Designing a nanobody against a DUF2250 domain-containing protein

How do you bind a surface that is both greasy and charged? The site on this DUF2250 domain-containing protein from Nanoarchaeota is mostly helical, with leucines lying among glutamates, aspartates and lysines. Burying leucine is generally favorable, but taking water away from a charged group has a cost, and a binder has to balance the two.

The target sequence is: MKDEEIKLLAKLLSTDPDYLKIMEHLKIANVDYIKNINKYTKIDIDKIQKIILELLDLKIVEEVHLKTVKRTTARLKKQFQVRMHHTYYRLTNLGKLVYRYLRDSK

The starting design, a 118-residue nanobody, is: EVQLVESGGGLVQPGRSLTLSCAASGFTVSSYVMGWYRQAPGKQRELVAAISGGLTYYADSVKGRFTISRDNAKNSIYLQMNSLRPEDTALYYCARLDISPDYPSAVWGQGTQVTVSS

This is the structural model for those sequences.
């Protein structure tokens, strides 16, 4: 496993604990939008917007496009209500790996 | 062709300052995570500092003494090294992190030698 590059990303993100808080929330929620991230993390919306942009640039987070989200299992439809006028985000596979190193370095 | 060329190394006395430069070609430095690493003889290579967007990182051994910076117009990154100590003696490398969702990797320069000796 090539850990050096993942560790570099984790070290960069460790300089502000709000990165870990947002990534941990996305890990638990699987997918979420900024206003709901604000509700659960208590981080100001302006700061969440800045952090999400940086995580998108680092390929740690990705946008979830409605055309790629399956809505068709009755269980998902009942348990997960997609709000069509919000942009949703989730951790990438790289983001999950970086989260593990960032969590463990606490 | 992607290239990283370090310069600015040399022999300096303890307590003095030195500025390392890394000129990049074939890509835009502002679009990548960039870092400075160092390797002393007989030791493993260690991360010294990194920069990405508005984030910077410094190793504990250099905090308060070293500053990483980026000049987008010159497509370059720098390492300002102040209050140099003999233990800072090493070959210093510039690196670009290549981020892939599946497999991150890095591009390295050839390095510039810094020697701190009385």
């Amino acid at each position: 496993m090539k850990d050096e590059e993942i560790k570099l990303l984790a070290k960069l993100l460790s300089t502000d604990p709000d990165y870990l808080k947002i990534m941990e929330h996305l890990k638990i929620a699987n997918v979420d939008y900024i206003k709901n991230i604000n509700k659960y993390t208590k981080i100001d919306i302006d700061k969440i917007q800045k952090i999400i942009l940086e995580l998108l640039d680092l390929k740690i987070v990705e946008e979830v496009h409605l055309k790629t989200v399956k809505r068709t299992t009755a269980r998902l439809k009942k348990q997960f209500q997609v709000r069509m006028h919000h942009t949703y985000y989730r951790l990438t596979n790289l983001g999950k790996l970086v989260y593990r190193y960032l969590r463990d370095s606490k | 062709e992607v290239q990283l060329v370090e310069s600015g190394g040399g022999l300096v006395q303890p307590g003095r300052s030195l500025t390392l430069s890394c000129a990049a070609s074939g890509f835009t430095v502002s679009s990548y995570v960039m870092g400075w690493y160092r390797q002393a003889p007989g030791k493993q290579r260690e991360l010294v500092a990194a920069i990405s967007g508005g984030l910077t990182y410094y190793a504990d051994s250099v905090k308060g003494r070293f500053t990483i910076s980026r000049d987008n117009a010159k497509n370059s990154i720098y390492l300002q090294m102040n209050s140099l100590r003999p233990e800072d003696t090493a070959l210093y490398y510039c690196a670009r992190l290549d981020i892939s969702p599946d497999y991150p990797s890095a591009v390295w320069g050839q390095g510039t030698q810094v020697t701190v000796s009385s």

All structures and binding outcomes here are computed predictions, not measurements. Residues are numbered sequentially along each chain, without an antibody numbering scheme.

In the starting model, the nanobody's three binding loops, CDR1 to CDR3, gather with nearby framework residues around the target's L8, L9 and L12. Each trial applies substitutions chosen by a script to the template, meaning the best design so far.

Do G53R in CDR2 and S100G in CDR3 reduce the nanobody's affinity for the target? No, predicted affinity increases, and both enter the template. G53 has no stable partner, whereas R53 lies against the target's L53 and E54, hydrogen-bonds to E54 through its backbone and forms a salt bridge with D57. S100 only grazes target L94, while the backbone of G100 bonds to target E5. The nanobody's S52 and G54 also gain hydrogen bonds to E54, and its I99 meets target L9. Giving the acidic groups partners plausibly helps, though neither substitution can take the credit alone.

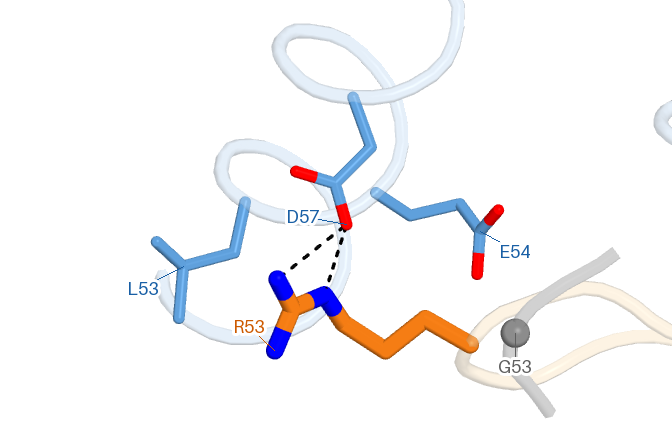
G53R beside target L53, E54 and D57, with the old side chain in gray, the new one in orange and target residues in blue. Here and below, any dashes link polar atoms that lie close in one sampled model; the text goes by what most predictions agree on, which may be fewer bonds.

Is weaker binding expected from R53Y together with Y103R in CDR3? Yes, weaker binding is predicted, and the template stands. Tyrosine at 53 keeps the backbone bond to target E54 but loses the target's L53 and the salt bridge to D57. The ring of Y103 rests on target E4, E5 and L8, while arginine finds no lasting contact despite the acids nearby. Either loss could be responsible.

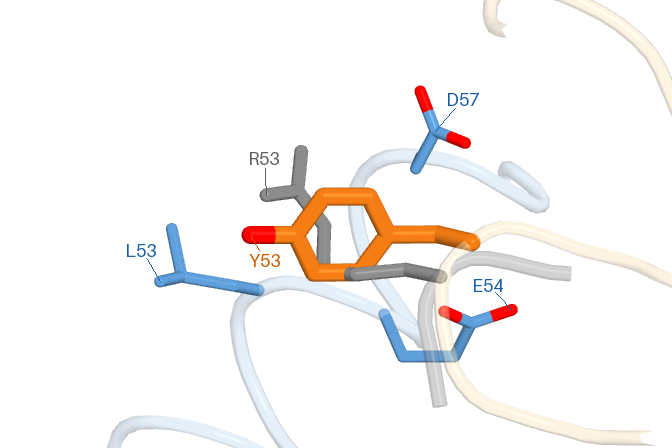
R53Y with target L53, E54 and D57.

Does Y103F impair binding? No, predicted binding is left intact, and the template keeps its tyrosine. Phenylalanine covers the same target residues, E4, E5 and L8, so the hydroxyl appears dispensable. A hydrogen bond from the backbone of nanobody I99 to target K59 disappears at no evident cost.

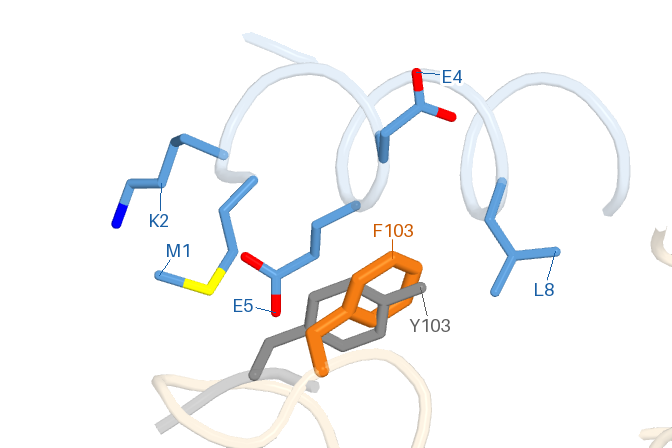
Y103F with target M1, K2, E4, E5 and L8.

What is the expected outcome of L55W in CDR2? Greatly diminished binding is predicted, so leucine stays. L55 nestles against the target's L12, L13 and Y19, a hydrophobic patch well matched to an aliphatic side chain. The tryptophan variant cannot be placed reliably on the target, so its contacts are unknown. The double ring may simply not fit.

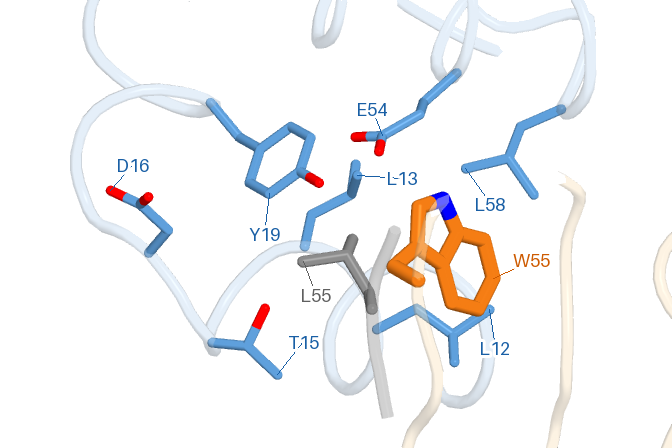
L55W with target residues including L12, L13 and Y19.

Does L55F, with its smaller ring, reduce affinity? Yes, predicted affinity falls sharply, and the substitution is dropped. Phenylalanine still reaches target L12 and Y19, but trades L13 for E54, and the nanobody's I99 loses its bond to target K59. Both side chains are hydrophobic, which suggests that shape matters here.

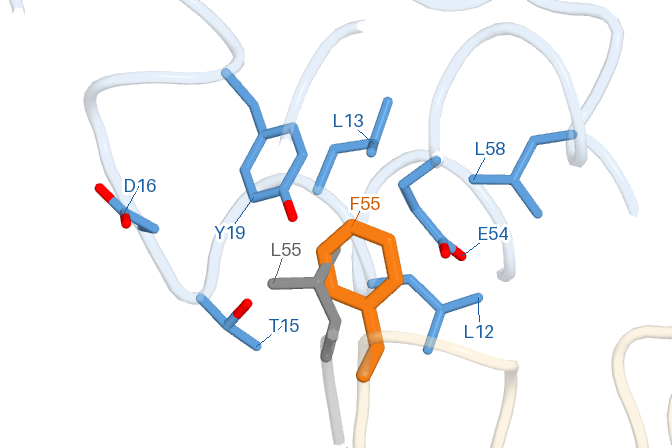
L55F with target residues including L12, L13, Y19 and E54.

Is a variant with R53G and, in CDR3, I99T expected to bind less well than the template? Yes, weaker binding is predicted, and neither is kept. Returning to glycine removes the contacts with target L53, E54 and D57, along with the bonds from nanobody S52 and G54 to E54. Threonine at 99 keeps isoleucine's packing against target L9 and K59, adds L58 and L94, and hydrogen-bonds to the backbone of L58 in place of K59. The nanobody also gains contacts with target L8 and N93. The CDR2 losses may outweigh all this, but the two effects cannot be separated.

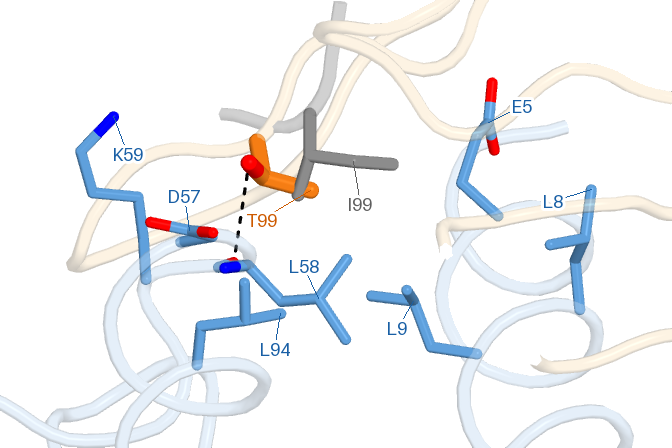
I99T with target residues including L9, L58, K59 and L94.

Does L55M impair binding? Yes, modelled binding is impaired, so the template is unchanged. Methionine retains leucine's partners, target L12, L13 and Y19, and adds E54, so the contacts alone do not explain the decline. Perhaps a flexible, unbranched chain fills the space less snugly.

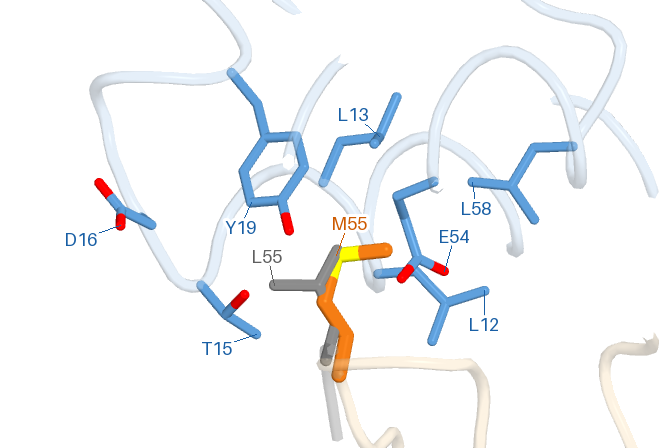
L55M with target residues including L12, L13, Y19 and E54.

What should we expect when L55M is paired with G100H? The prediction is diminished binding, and the pair is set aside. Methionine again adds target E54 to leucine's contacts. Histidine gives up glycine's backbone bond to target E5 and only brushes L94. Nanobody I99 loses its packing on target L9 and its bond to K59, while framework Y37 gains target L8. Since L55M is unfavorable alone, histidine's share is uncertain.

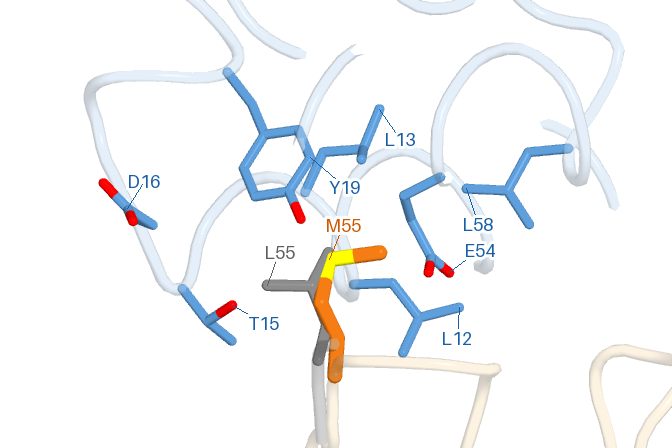
L55M, from the paired variant, with target residues including L12, L13 and Y19.

Do S52G in CDR2 and I99L reduce affinity? No, predicted affinity seems steady, and the template stays as it is. Glycine loses serine's hydrogen bond to target E54, and the bond from nanobody G54 goes too. Leucine at 99 lies against target L58 and K59, where isoleucine meets L9 and K59. New packing elsewhere, on target K11, D57 and L94, may compensate, or the lost bonds may be worth little.

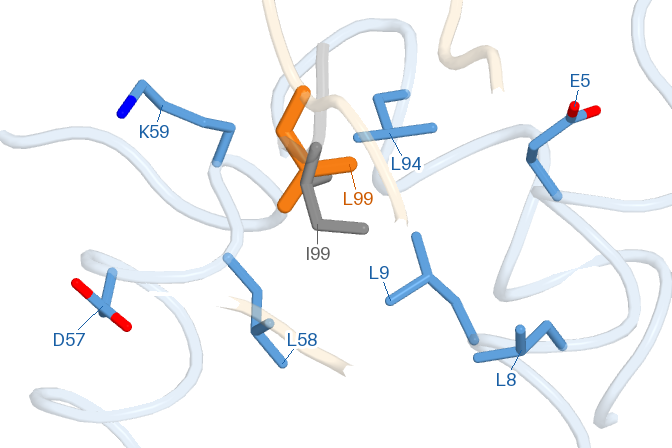
I99L with target residues including L9, L58 and K59.

Would the L55V variant be expected to bind less well? Yes, weaker binding is predicted, and leucine remains. The shorter valine touches target L12 and Y19 but no longer L13, and the bond from nanobody I99 to target K59 is absent. With larger, smaller and more flexible replacements all faring worse, the patch seems to suit leucine's particular length and branching.

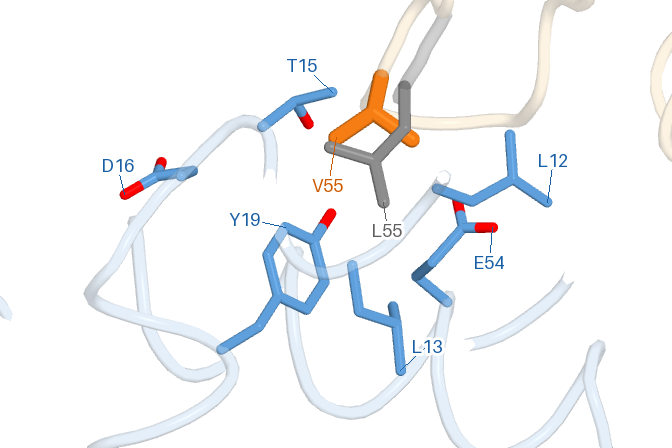
L55V with target residues including L12, L13 and Y19.

Does P104D in CDR3 impair binding? No, computed binding is about the same, and proline stays. Neither residue holds a steady contact with the target in these models, which may be why the added charge makes little difference.

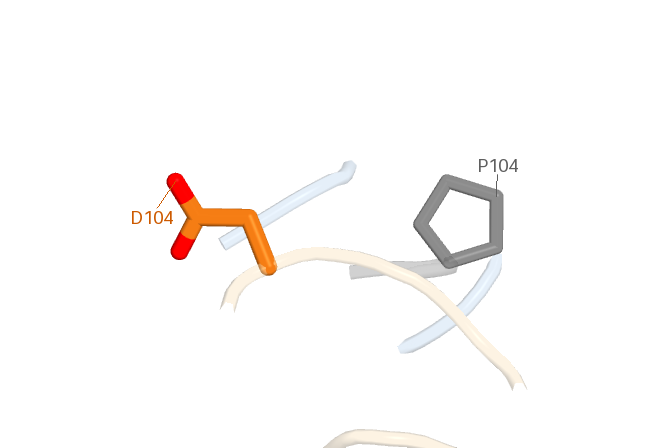
P104D, with the old binder laid onto the new pose and no target residue close enough to draw.

What is the expected outcome of combining L55F and Y57F in CDR2? Much weaker binding is predicted, so neither is carried forward. F55 again exchanges target L13 for E54. F57 keeps tyrosine's contacts with target K11 and L12 and adds T15. L55F alone causes a large predicted drop, so this trial says little about Y57F.

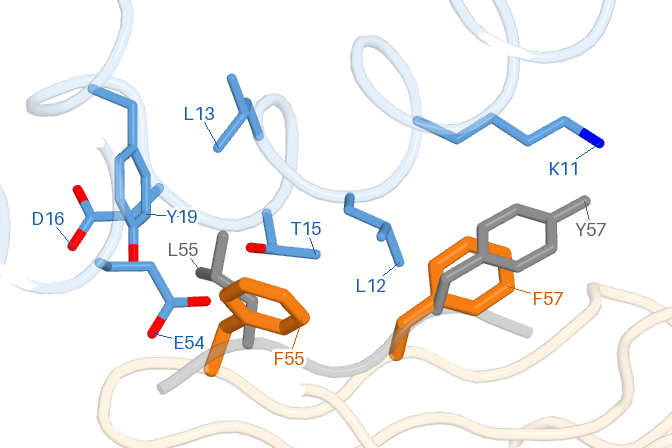
L55F and Y57F with target residues including K11, L12, L13, T15 and Y19.

Do I99L and Y103F together reduce affinity? No, predicted affinity holds steady, leaving the template in place. Position 99 shifts from target L9 and K59 to L58, and the ring at 103 moves from target E4, E5 and L8 to K2. This part of CDR3 seems able to settle in several comparable ways.

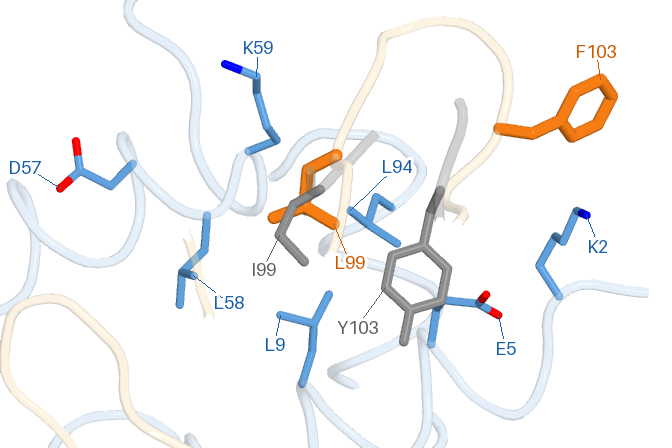
I99L and Y103F with target residues including K2, E5, L9, L58 and K59.

Would V33W in CDR1 be expected to weaken binding? Yes, far weaker binding is predicted, and valine is retained. Valine only skims target L12 and L58, while tryptophan presses against both. Nanobody I99 loses its bond to target K59, but that also happens in harmless variants. A likelier explanation is that the bulky ring crowds the interface, so more contact need not mean a better fit.

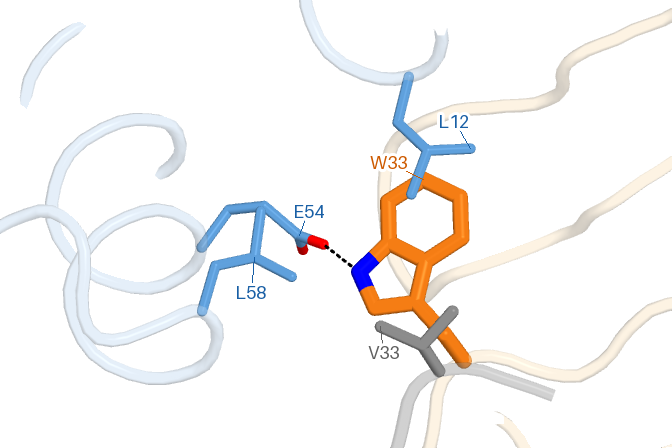
V33W with target L12, E54 and L58.

Does G54L in CDR2 impair binding? No, it improves predicted binding and joins the template. Leucine preserves glycine's backbone bond to target E54 and adds packing against K50 and E54. Lysine and glutamate carry their charges on hydrocarbon stems, which plausibly give leucine a surface to lean on. Nanobody Y37 and A50 also gain contact with target L8, and S52 with target L12, although I99 loses its bond to target K59.

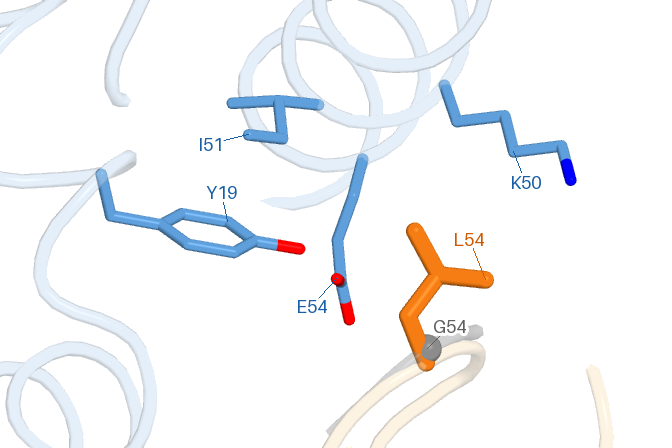
G54L with target Y19, K50, I51 and E54.

What is the expected outcome of R53L on this new template? The prediction is unchanged binding, and arginine stays. Leucine maintains the backbone bond to target E54 but cannot form the salt bridge to D57. At least in this setting, the charge seems unnecessary, and the position of the loop's backbone may matter more.

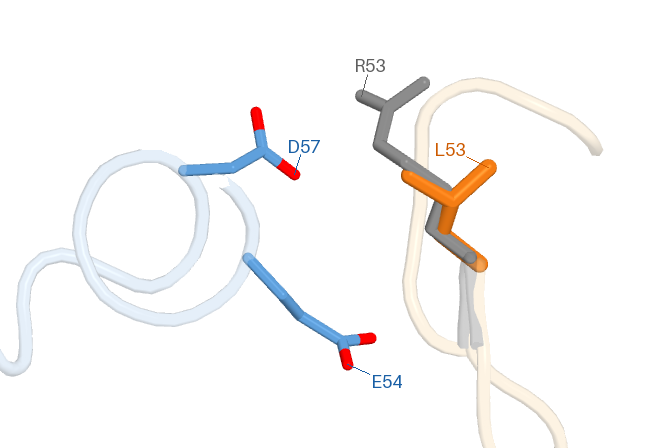
R53L with target E54 and D57.

Does T56I in CDR2 reduce affinity? No, computed affinity seems steady, so threonine remains. Both side chains make only glancing contact with target L12 and T15, presumably leaving the more hydrophobic isoleucine little to bury.

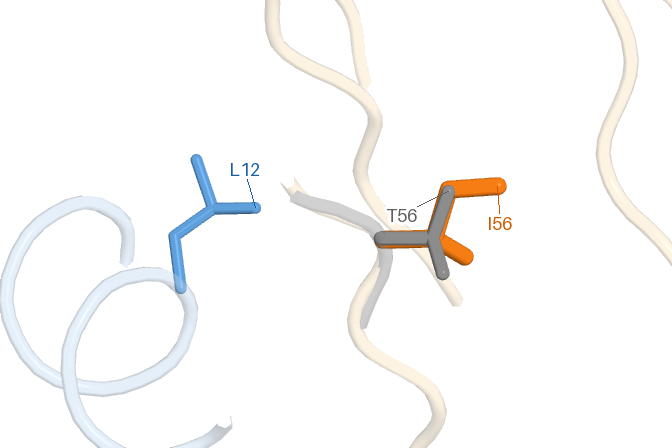
T56I with target L12.

Is weaker binding expected from A106Q in CDR3? No, better binding is predicted, and the substitution is kept. Alanine and glutamine both lie against target E5, and nanobody A50 loses its contact with target L8. A longer, polar side chain may suit this acidic spot, but the contacts do not explain the gain.

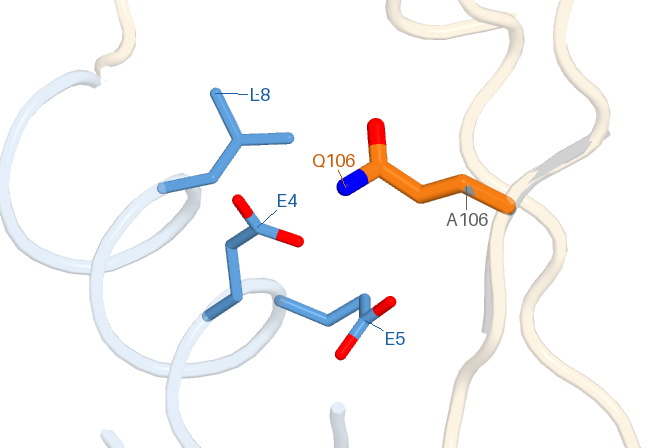
A106Q with target E4, E5 and L8.

The best design overall carries G53R, G54L, S100G and A106Q. It is predicted to bind far better than the starting design, and its interface is modelled with confidence.

Its sequence is: EVQLVESGGGLVQPGRSLTLSCAASGFTVSSYVMGWYRQAPGKQRELVAAISRLLTYYADSVKGRFTISRDNAKNSIYLQMNSLRPEDTALYYCARLDIGPDYPSQVWGQGTQVTVSS

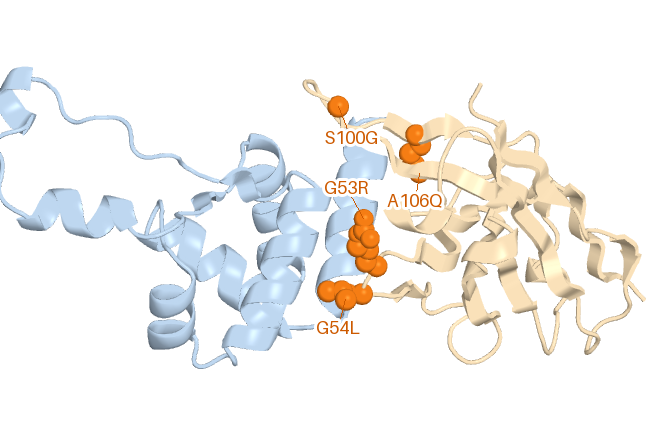
The final complex, with the target in pale blue, the nanobody in pale orange and the side chains that differ from the start as orange spheres.

So what does this target want from a binder? The predictions favor a closely fitted hydrophobic center. Leucine at nanobody position 55, against target L12, L13 and Y19, outperforms every replacement tried, and the small V33 is strongly preferred to tryptophan. In the final model, nanobody L47, Y57, L97 and I99 cover more of the target's leucines, and framework R45 pairs with target E4, although positions 45, 47 and 97 are untested.

Around that center, the predictions favor a CDR2 backbone that hydrogen-bonds to target E54, with arginine or leucine at nanobody position 53 and leucine at 54 to reach target K50. In CDR3 they favor glutamine at 106, beside target E5, and glycine at 100, though its benefit is seen only together with G53R. Conservative changes at 99 and 103 are tolerated, as are T56I and P104D. The things to avoid are aromatic bulk at 33 or 55 and the assumption that any hydrophobic residue can stand in for L55.